# A nanobody interface on a Paenibacillus phosphopantetheine-binding protein

Target, a phosphopantetheine-binding protein from Paenibacillus, or possibly one domain of it: MGNVEQIVLNSYRKVLEDSGRDTNVSLDVVIGRNTGLDSLGLVNLMVEIEEALDITLESVLIEIRQSIMLFELVPLVERALKESMS

Starting nanobody (VHH): QVQLVESGGGLVQAGDSLRLSCAASGRTRRGAFMGWFRQALGKEREFVAVIDRIFGNTYYTDSVKGRFTISRDNAKNTVYLQMNSLKPEDTAVYYCARGFPGLDQNVDDPSEYDYWGQGTQVTVSS

Here is the predicted structure of the unmutated complex.
Amino acid sequence: MGNVEQIVLNSYRKVLEDSGRDTNVSLDVVIGRNTGLDSLGLVNLMVEIEEALDITLESVLIEIRQSIMLFELVPLVERALKESMS
Amino acid sequence: QVQLVESGGGLVQAGDSLRLSCAASGRTRRGAFMGWFRQALGKEREFVAVIDRIFGNTYYTDSVKGRFTISRDNAKNTVYLQMNSLKPEDTAVYYCARGFPGLDQNVDDPSEYDYWGQGTQVTVSS
């Protein structure tokens, strides 16, 4: 599992833990209420990722909102991270 | 040290405008949702408006829609409430709040907010 994959997964686990949900999860989940990633959960997830990487996700937010599966965020976060290194 | 600092309150006449500001420092900079609650004399604290830090989605209580506008400046860690067409029923102490409202919960629940300011008085005379 790549470094960004681990950070996204760990951030997701933090969101779930703070909400009292089971953290035995993978990135192979649908973004939605049933997986804890409704509009509130997704905002919380983005904040955790930004803080973990010390970056902004502004350049990829539109694509994040269009994502269906959580693993789709990994290449988007990787792109945002690459942009911060320029 | 944890601090949210409100400013911009005061005494105004009905129909006037006010702009509230809330700046955050230290650990109070954390919060996925930021906004305003108010408490009128003899009443419970009620939701006014919140904005999310990421997408900028805004949420308002019905009685202020069309009159109040919430906004944020993430670089300054500051949230604003522009209050237009003020009415006497808007008279209250306005509290800045930040937190992580839980999954499947409404952003209007004050128990979901971890950080609160000391409050600023807004008084609207007729």

The site centres on a helical face of the target, where Leu40, Leu42, Val43, Met46, Val47 and Leu61 form a hydrophobic patch bordered by Asn44, Glu51 and Arg65. The starting binder covers it mainly with Phe33 of CDR1 and Ile54 and Phe55 of CDR2, while CDR3 reaches toward target Val15 and Arg21. Residues are numbered sequentially along each chain, without an antibody scheme.

Every structure and effect here comes from comparing computed models, and none is measured. Each trial modifies the template, meaning the best design so far. All substitutions are in the binder.

## The hydrophobic patch and its surroundings

Trial 1 combines Arg30Lys, Ala32Leu and Leu103Trp. In the template, Arg30 forms a salt bridge with target Glu51, Ala32 lies against target Asn44 and Val47, and Leu103 touches target Val15, Ser19, Gly36 and Gly41. The set is predicted to weaken binding, and the variant has no reliable pose. The two larger side chains may crowd the interface, though their effects cannot be separated.

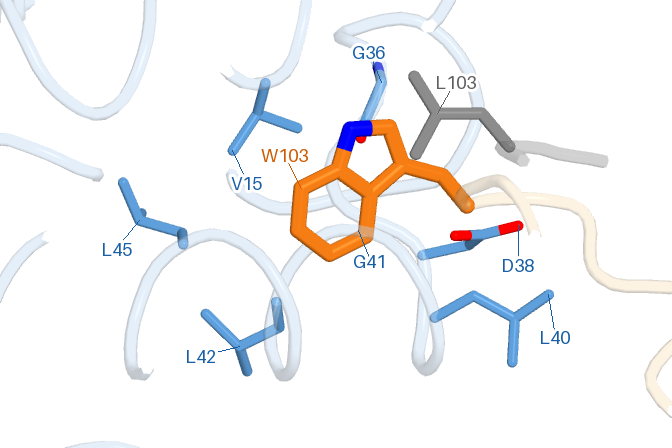
Leu103Trp laid onto the template pose, with the old side chain gray, the new one orange and target residues, including Val15, Gly36 and Gly41, blue. Here and below, any dashes link polar atoms that lie close in one sampled model; some don't hold up in repeat predictions, and the text doesn't count them.

Trial 2 makes Ile54Pro and Phe100Tyr. Ile54 sits among target Val43, Met46, Val47 and Leu61, and Phe100 of CDR3 also meets Val47. The pair is expected to reduce affinity. No dependable complex emerges; proline plausibly gives up hydrophobic coverage while constraining the CDR2 backbone.

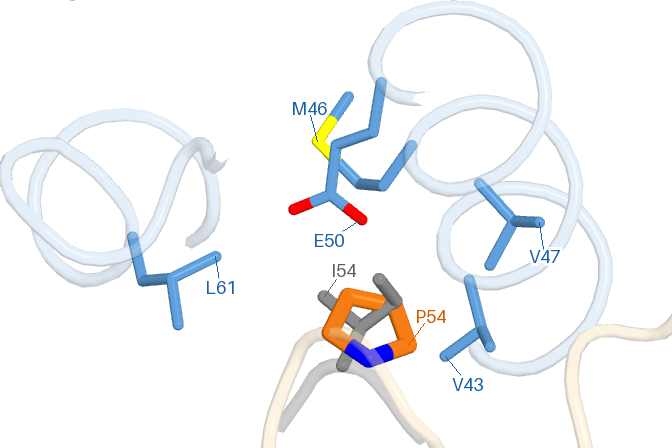
Ile54Pro beside target Val43, Met46, Val47 and Leu61.

Trial 3 pairs Asn57Pro with Phe100Met. Asn57 of CDR2 only grazes target Arg65, while Phe100 rests on target Val47. Binding is predicted to weaken, and the new contacts are uncertain. A distorted CDR2 or the loss of the aromatic ring could be responsible.

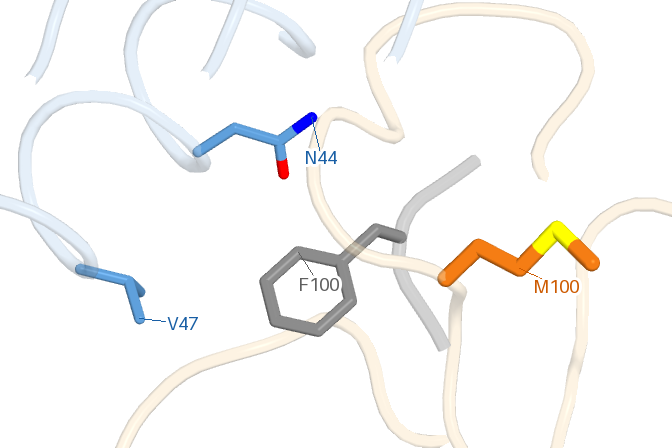
Phe100Met on the template pose, near target Asn44 and Val47.

Trial 4 tests Phe55Leu alone, replacing a ring that spans target Leu42, Val43, Leu61 and Arg65. The substitution is expected to reduce affinity, and the binder can no longer be placed with confidence. Since leucine is also hydrophobic, the size or flat shape of phenylalanine probably matters.

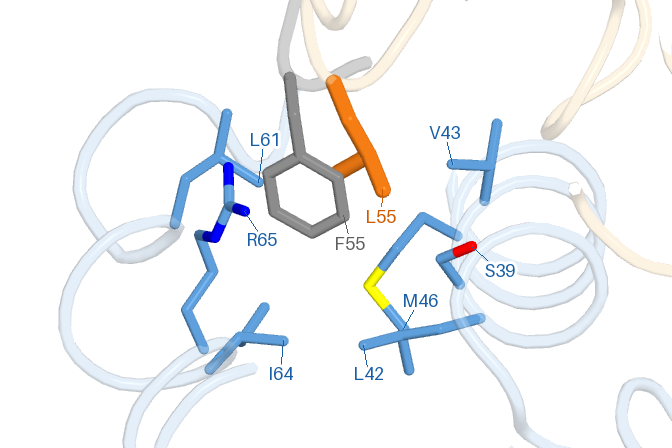
Phe55Leu on the template pose, among target Leu42, Val43, Leu61 and Arg65.

Trial 5 brings together Arg53Ile, Asn57Gln and Phe100Tyr. Arg53 of CDR2 forms a salt bridge with target Glu51 and shares target Val47 with Phe100, while Asn57 brushes target Arg65. The combination is predicted to weaken binding and yields no trustworthy pose. Losing a positive charge beside an acidic surface is one possible cause. The starting design remains the template.

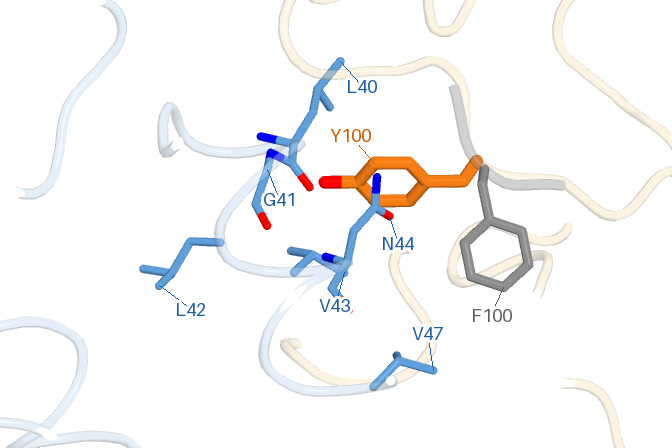
Phe100Tyr on the template pose, near target Val43, Asn44 and Val47.

## CDR3 and the surface around target Asp18 and Asn44

Trial 6 introduces Asp104Leu. The CDR3 aspartate forms a salt bridge with target Arg21 but also lies near the like charge of target Asp38. This substitution is predicted to strengthen binding and enters the template.

The pose shifts, leaving Leu104 in light contact with target Leu40 and Asn44. Binder Phe55 gains target Met46, while binder Ala32, Arg53 and Leu103 lose their packing against target Asn44, Val47 and Ser19, respectively. The benefit may owe more to relieved repulsion and a reseated binder than to leucine's own contacts.

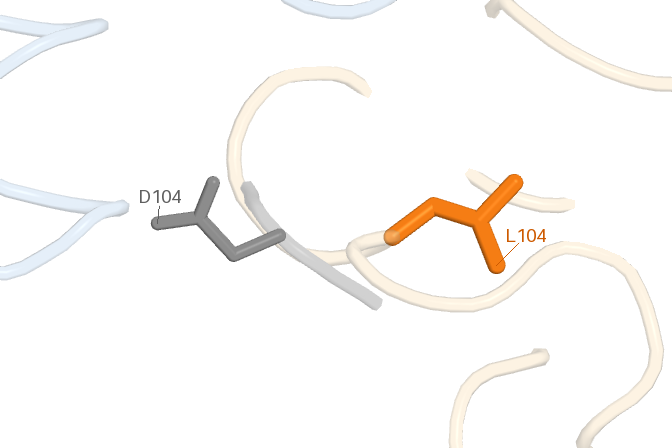
Asp104Leu, with the old binder laid onto the new pose.

Trial 7 makes Arg29His, Phe33Met and Gly102Tyr. Arg29 of CDR1 just reaches target Glu51, Phe33 covers target Leu40 and Val43, and Gly102 skims target Asp18 and Asn44. Affinity is expected to fall sharply, with no credible pose. Tyrosine may not fit where glycine does, and methionine may cover the patch less well than a ring.

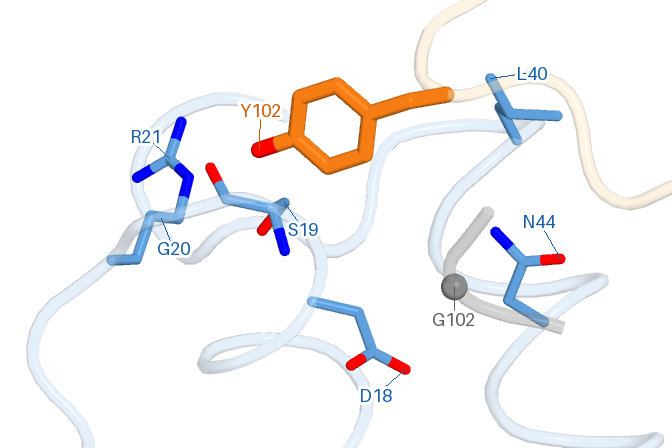
Gly102Tyr on the template pose, near target Asp18, Leu40 and Asn44.

Trial 8 couples Thr28Val with Gly102Glu. Thr28 of CDR1 has no persistent target contact, and Gly102 lies at the edge of target Asp18 and Asn44. The pair is predicted to weaken binding greatly, leaving the pose unresolved. Both Gly102 variants are consistent with a need for glycine's small size or flexibility, although neither isolates it.

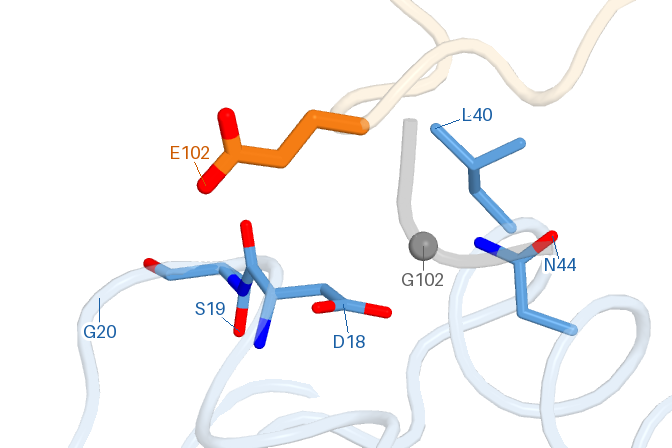
Gly102Glu on the template pose, near target Asp18, Ser19 and Asn44.

Trial 9 alters CDR3 with Leu103Ile, Gln105His and Asp114Ala. In this template, neither Leu103 nor Asp114 holds a steady contact, and Gln105 lightly touches target Asp18, Ser19 and Leu40. The set is expected to enhance affinity, and all three substitutions are carried forward.

Ile103 now nestles among target Lys14, Val15, Asp18, Asn44 and Glu48. His105 lies against target Asp18 and hydrogen-bonds to both its side chain and its backbone, while Ala114 makes no lasting contact. A better fit of branched isoleucine and the new hydrogen bonds probably contribute, in unknown shares.

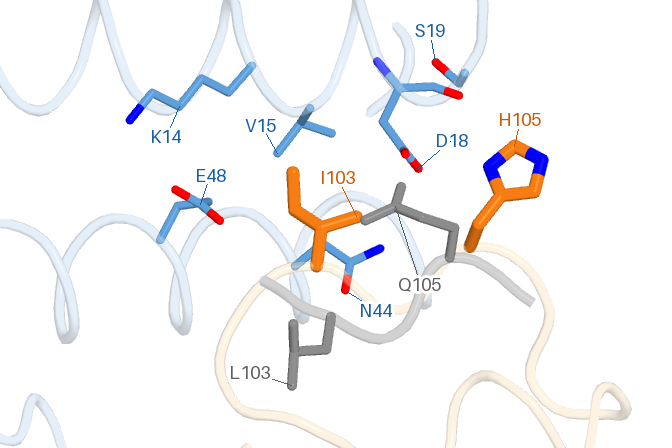
Leu103Ile and Gln105His near target Val15, Asp18 and Asn44, with the old binder laid onto the new pose.

Trial 10 applies Ile103Ala to the side chain lying among target Lys14, Val15, Asp18, Asn44 and Glu48. It is predicted to weaken binding. Alanine keeps only the Asn44 contact, and binder His105 loses a hydrogen bond to target Asp18. Isoleucine therefore seems both to fill this space and to position the neighbouring loop.

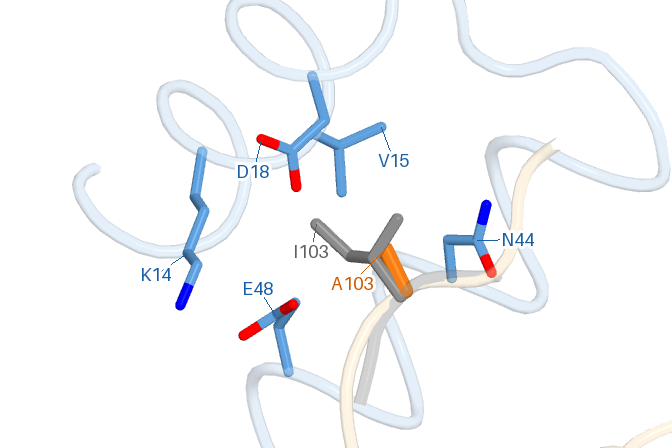
Ile103Ala among target Lys14, Val15, Asp18, Asn44 and Glu48.

## The tips of CDR2 and CDR3

Trial 11 combines Phe33Leu, Phe55Pro and Tyr59Val. Phe33 rests on target Leu40 and Val43, and Tyr59 of CDR2 grazes Leu40. Phe55 covers target Leu42, Val43, Met46, Leu61 and Arg65, with a backbone hydrogen bond to that arginine. A large loss of affinity is expected, and no convincing pose remains. Removing three rings probably strips away much of the hydrophobic contact.

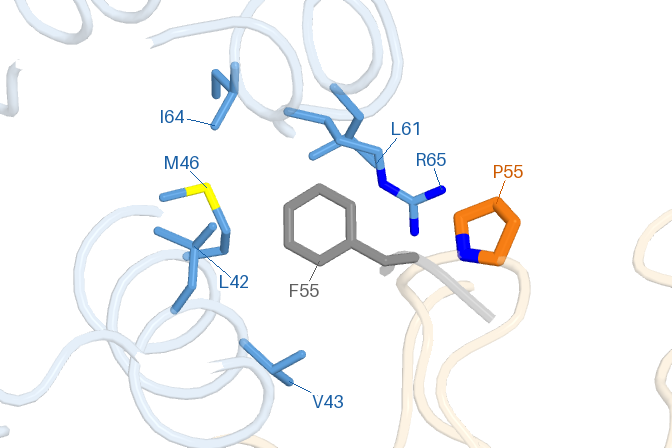
Phe55Pro on the template pose, facing target Leu42, Met46, Leu61 and Arg65.

Trial 12 makes Ile54Asn and His105Asn. Ile54 contacts target Val43, Met46, Val47 and Leu61, while His105 hydrogen-bonds to target Asp18. The pair is predicted to weaken binding severely, and its contacts cannot be assigned. A polar amide is likely costly to bury in the patch, and the shorter residue at 105 may miss the aspartate.

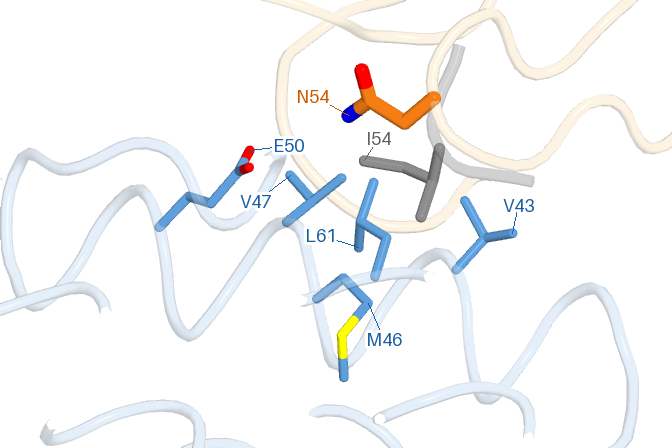
Ile54Asn on the template pose, facing target Val43, Met46, Val47 and Leu61.

Trial 13 tests Arg30Met, Phe55Met and Ile103Val. Arg30 now forms a salt bridge with target Asp54, Phe55 occupies the patch, and Ile103 reaches target Val15, Asn44 and their neighbours. Together the substitutions are expected to reduce affinity greatly. With no reliable pose, the lost charge, ring and methyl group all remain possible causes.

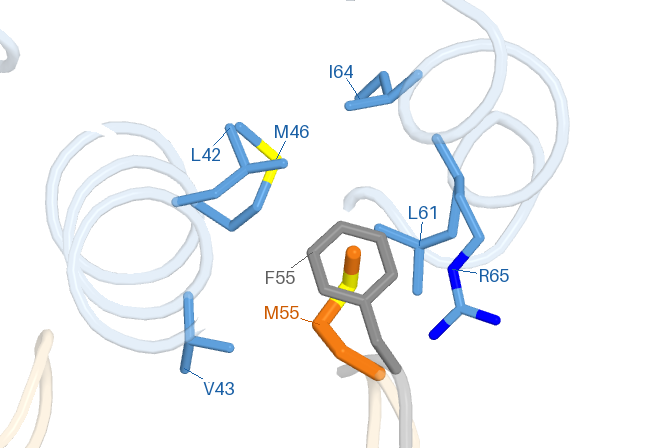
Phe55Met on the template pose, near target Val43, Met46 and Leu61.

Trial 14 pairs Phe55Ile with Leu104His. Phe55 spans the patch from target Leu42 to Leu61, and the Leu104 backbone hydrogen-bonds to target Asn44. Predicted binding is much weaker, and the placement is uncertain. Isoleucine, like leucine, may be a poor match for the ring's footprint, though histidine could also contribute.

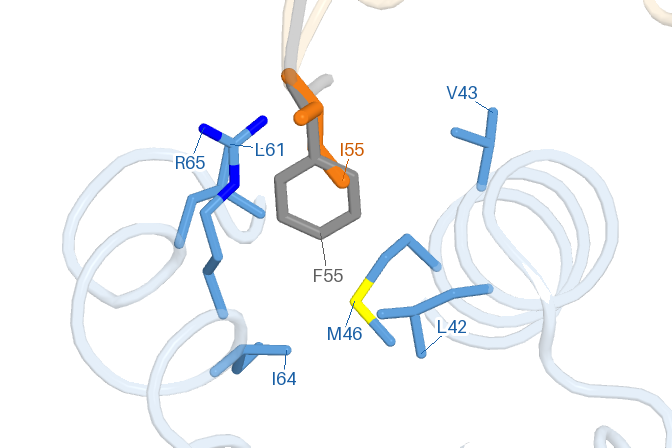
Phe55Ile on the template pose, near target Leu42, Leu61 and Ile64.

Trial 15 makes Phe55Tyr and Tyr59Phe, adding a hydroxyl to the ring beside target Met46 and Leu61 and removing one from the ring that brushes target Leu40. The exchange is predicted to weaken binding markedly, with no well-defined complex. The patch may have neither room nor a partner for a hydroxyl, but an effect at position 59 cannot be excluded.

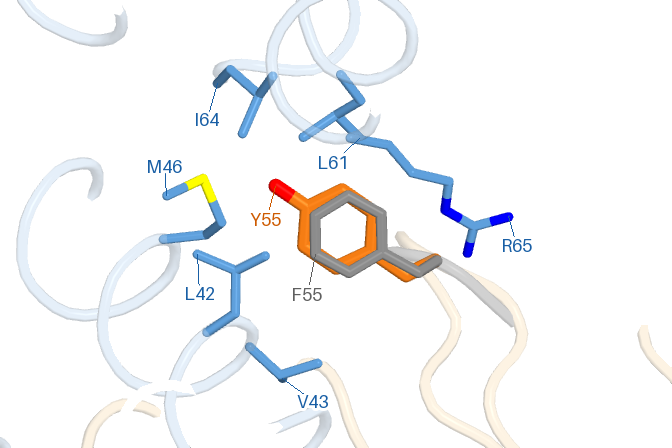
Phe55Tyr on the template pose, beside target Met46, Leu61, Ile64 and Arg65.

Trial 16 joins Asp52Ile with His105Tyr. Asp52 of CDR2 lies against target Val43, and His105 engages target Asp18. Affinity is expected to drop steeply, and no pose is dependable. Tyrosine, like asparagine, may fail to reproduce histidine's hydrogen-bond geometry, while isoleucine could disturb CDR2.

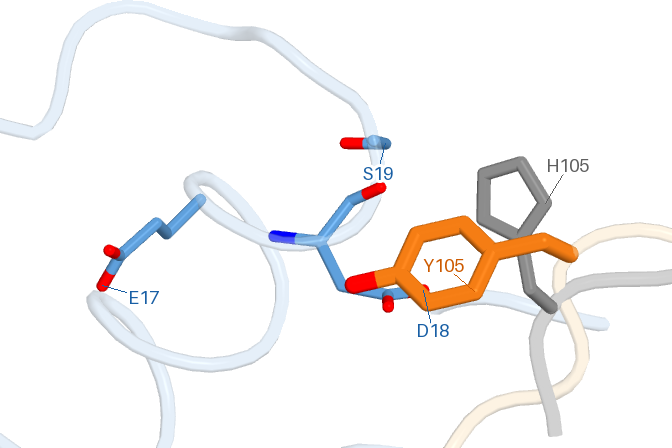
His105Tyr on the template pose, beside target Glu17, Asp18 and Ser19.

Trial 17 makes Ile103Glu alone, at the position touching target Lys14, Val15, Asp18, Asn44 and Glu48. It is predicted to weaken binding greatly. Glutamate holds no stable contact, and binder His105 again loses a hydrogen bond to target Asp18. Repulsion from target Asp18 and Glu48, added to lost packing, could explain why it fares worse than alanine. The template is still the trial 9 design.

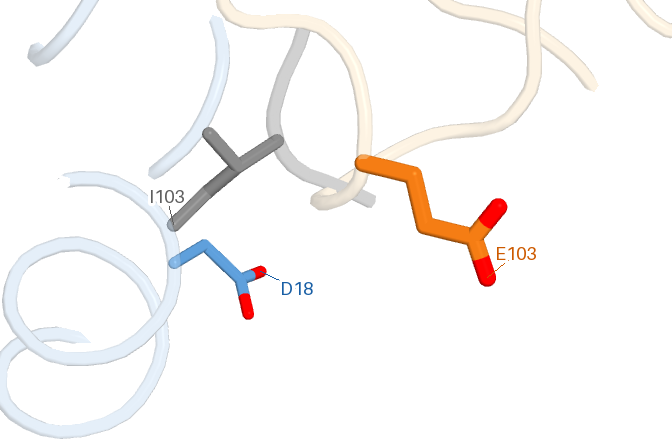
Ile103Glu near target Asp18, with the old binder laid onto the new pose.

## Loop positions at the margins

Trial 18 makes Gly56Ser in CDR2 and Gly99Asn in CDR3. Neither glycine touches the target consistently. The pair is expected to enhance affinity greatly and joins the template. The new residues also lack steady contacts, so direct interactions do not explain the gain. One or both may restrict a flexible loop toward its bound shape.

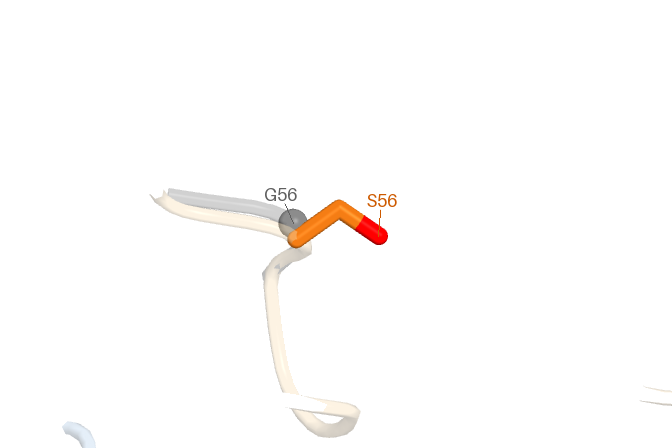
Gly56Ser, with no target residue close enough to be drawn.

Trial 19 combines Ala32Val and Pro101Val. Ala32 of CDR1 now only skims target Val43 and Val47, and Pro101 of CDR3 just reaches target Glu51. The pair is predicted to weaken binding sharply. Yet Val32 packs against target Val47 and Val101 against target Glu51, while binder Arg30 gains a salt bridge to Glu51 and binder Asn57 a hydrogen bond to target Ser39. These added contacts do not account for the loss, which may reflect crowding or the removal of proline's rigidity.

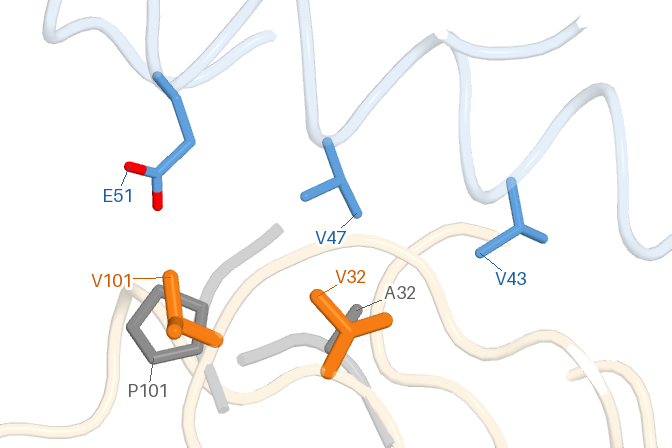
Ala32Val and Pro101Val beside target Val43, Val47 and Glu51.

## The whole interface

The best design is that of trial 18, carrying Gly56Ser, Gly99Asn, Leu103Ile, Asp104Leu, Gln105His and Asp114Ala. Its interface is modelled with confidence, and it is predicted to bind far more strongly than the starting nanobody.

Final sequence: QVQLVESGGGLVQAGDSLRLSCAASGRTRRGAFMGWFRQALGKEREFVAVIDRIFSNTYYTDSVKGRFTISRDNAKNTVYLQMNSLKPEDTAVYYCARNFPGILHNVDDPSEYAYWGQGTQVTVSS

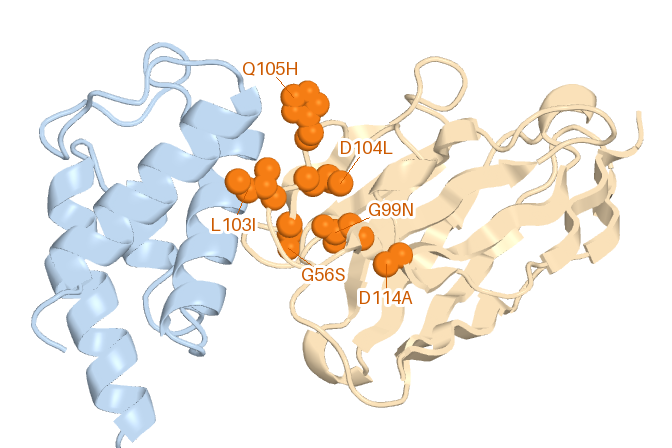
The final complex, with the target pale blue, the binder pale orange and side chains that differ from the start as orange spheres.

The predictions favor a binder that covers the hydrophobic patch around target Val43 with Phe33, Ile54 and Phe55. Among these, the case for phenylalanine at 55 is firmest: every variant replacing it fares worse, although only leucine is tested alone. Alongside them, binder Asp52 touches target Val43, and binder Arg53 forms a salt bridge with target Glu50 in the final model.

In CDR3, the predictions favor a branched hydrophobic isoleucine at 103, between target Val15 and Asn44, and a histidine at 105 that hydrogen-bonds to target Asp18. Neutral leucine is preferred to aspartate at 104, and the backbones of binder Gly102 and Leu104 bond to target Glu51 and Asn44, respectively. Ser56 and Asn99 are favored as a pair despite having no steady contacts.

The models disfavor shrinking position 103 to alanine, placing an acid there, or replacing Phe55. On the weaker evidence of combined substitutions, they also disfavor proline or asparagine at 54, large side chains at 102, and valines at both 32 and 101. Additional contacts alone do not ensure stronger predicted binding to this target.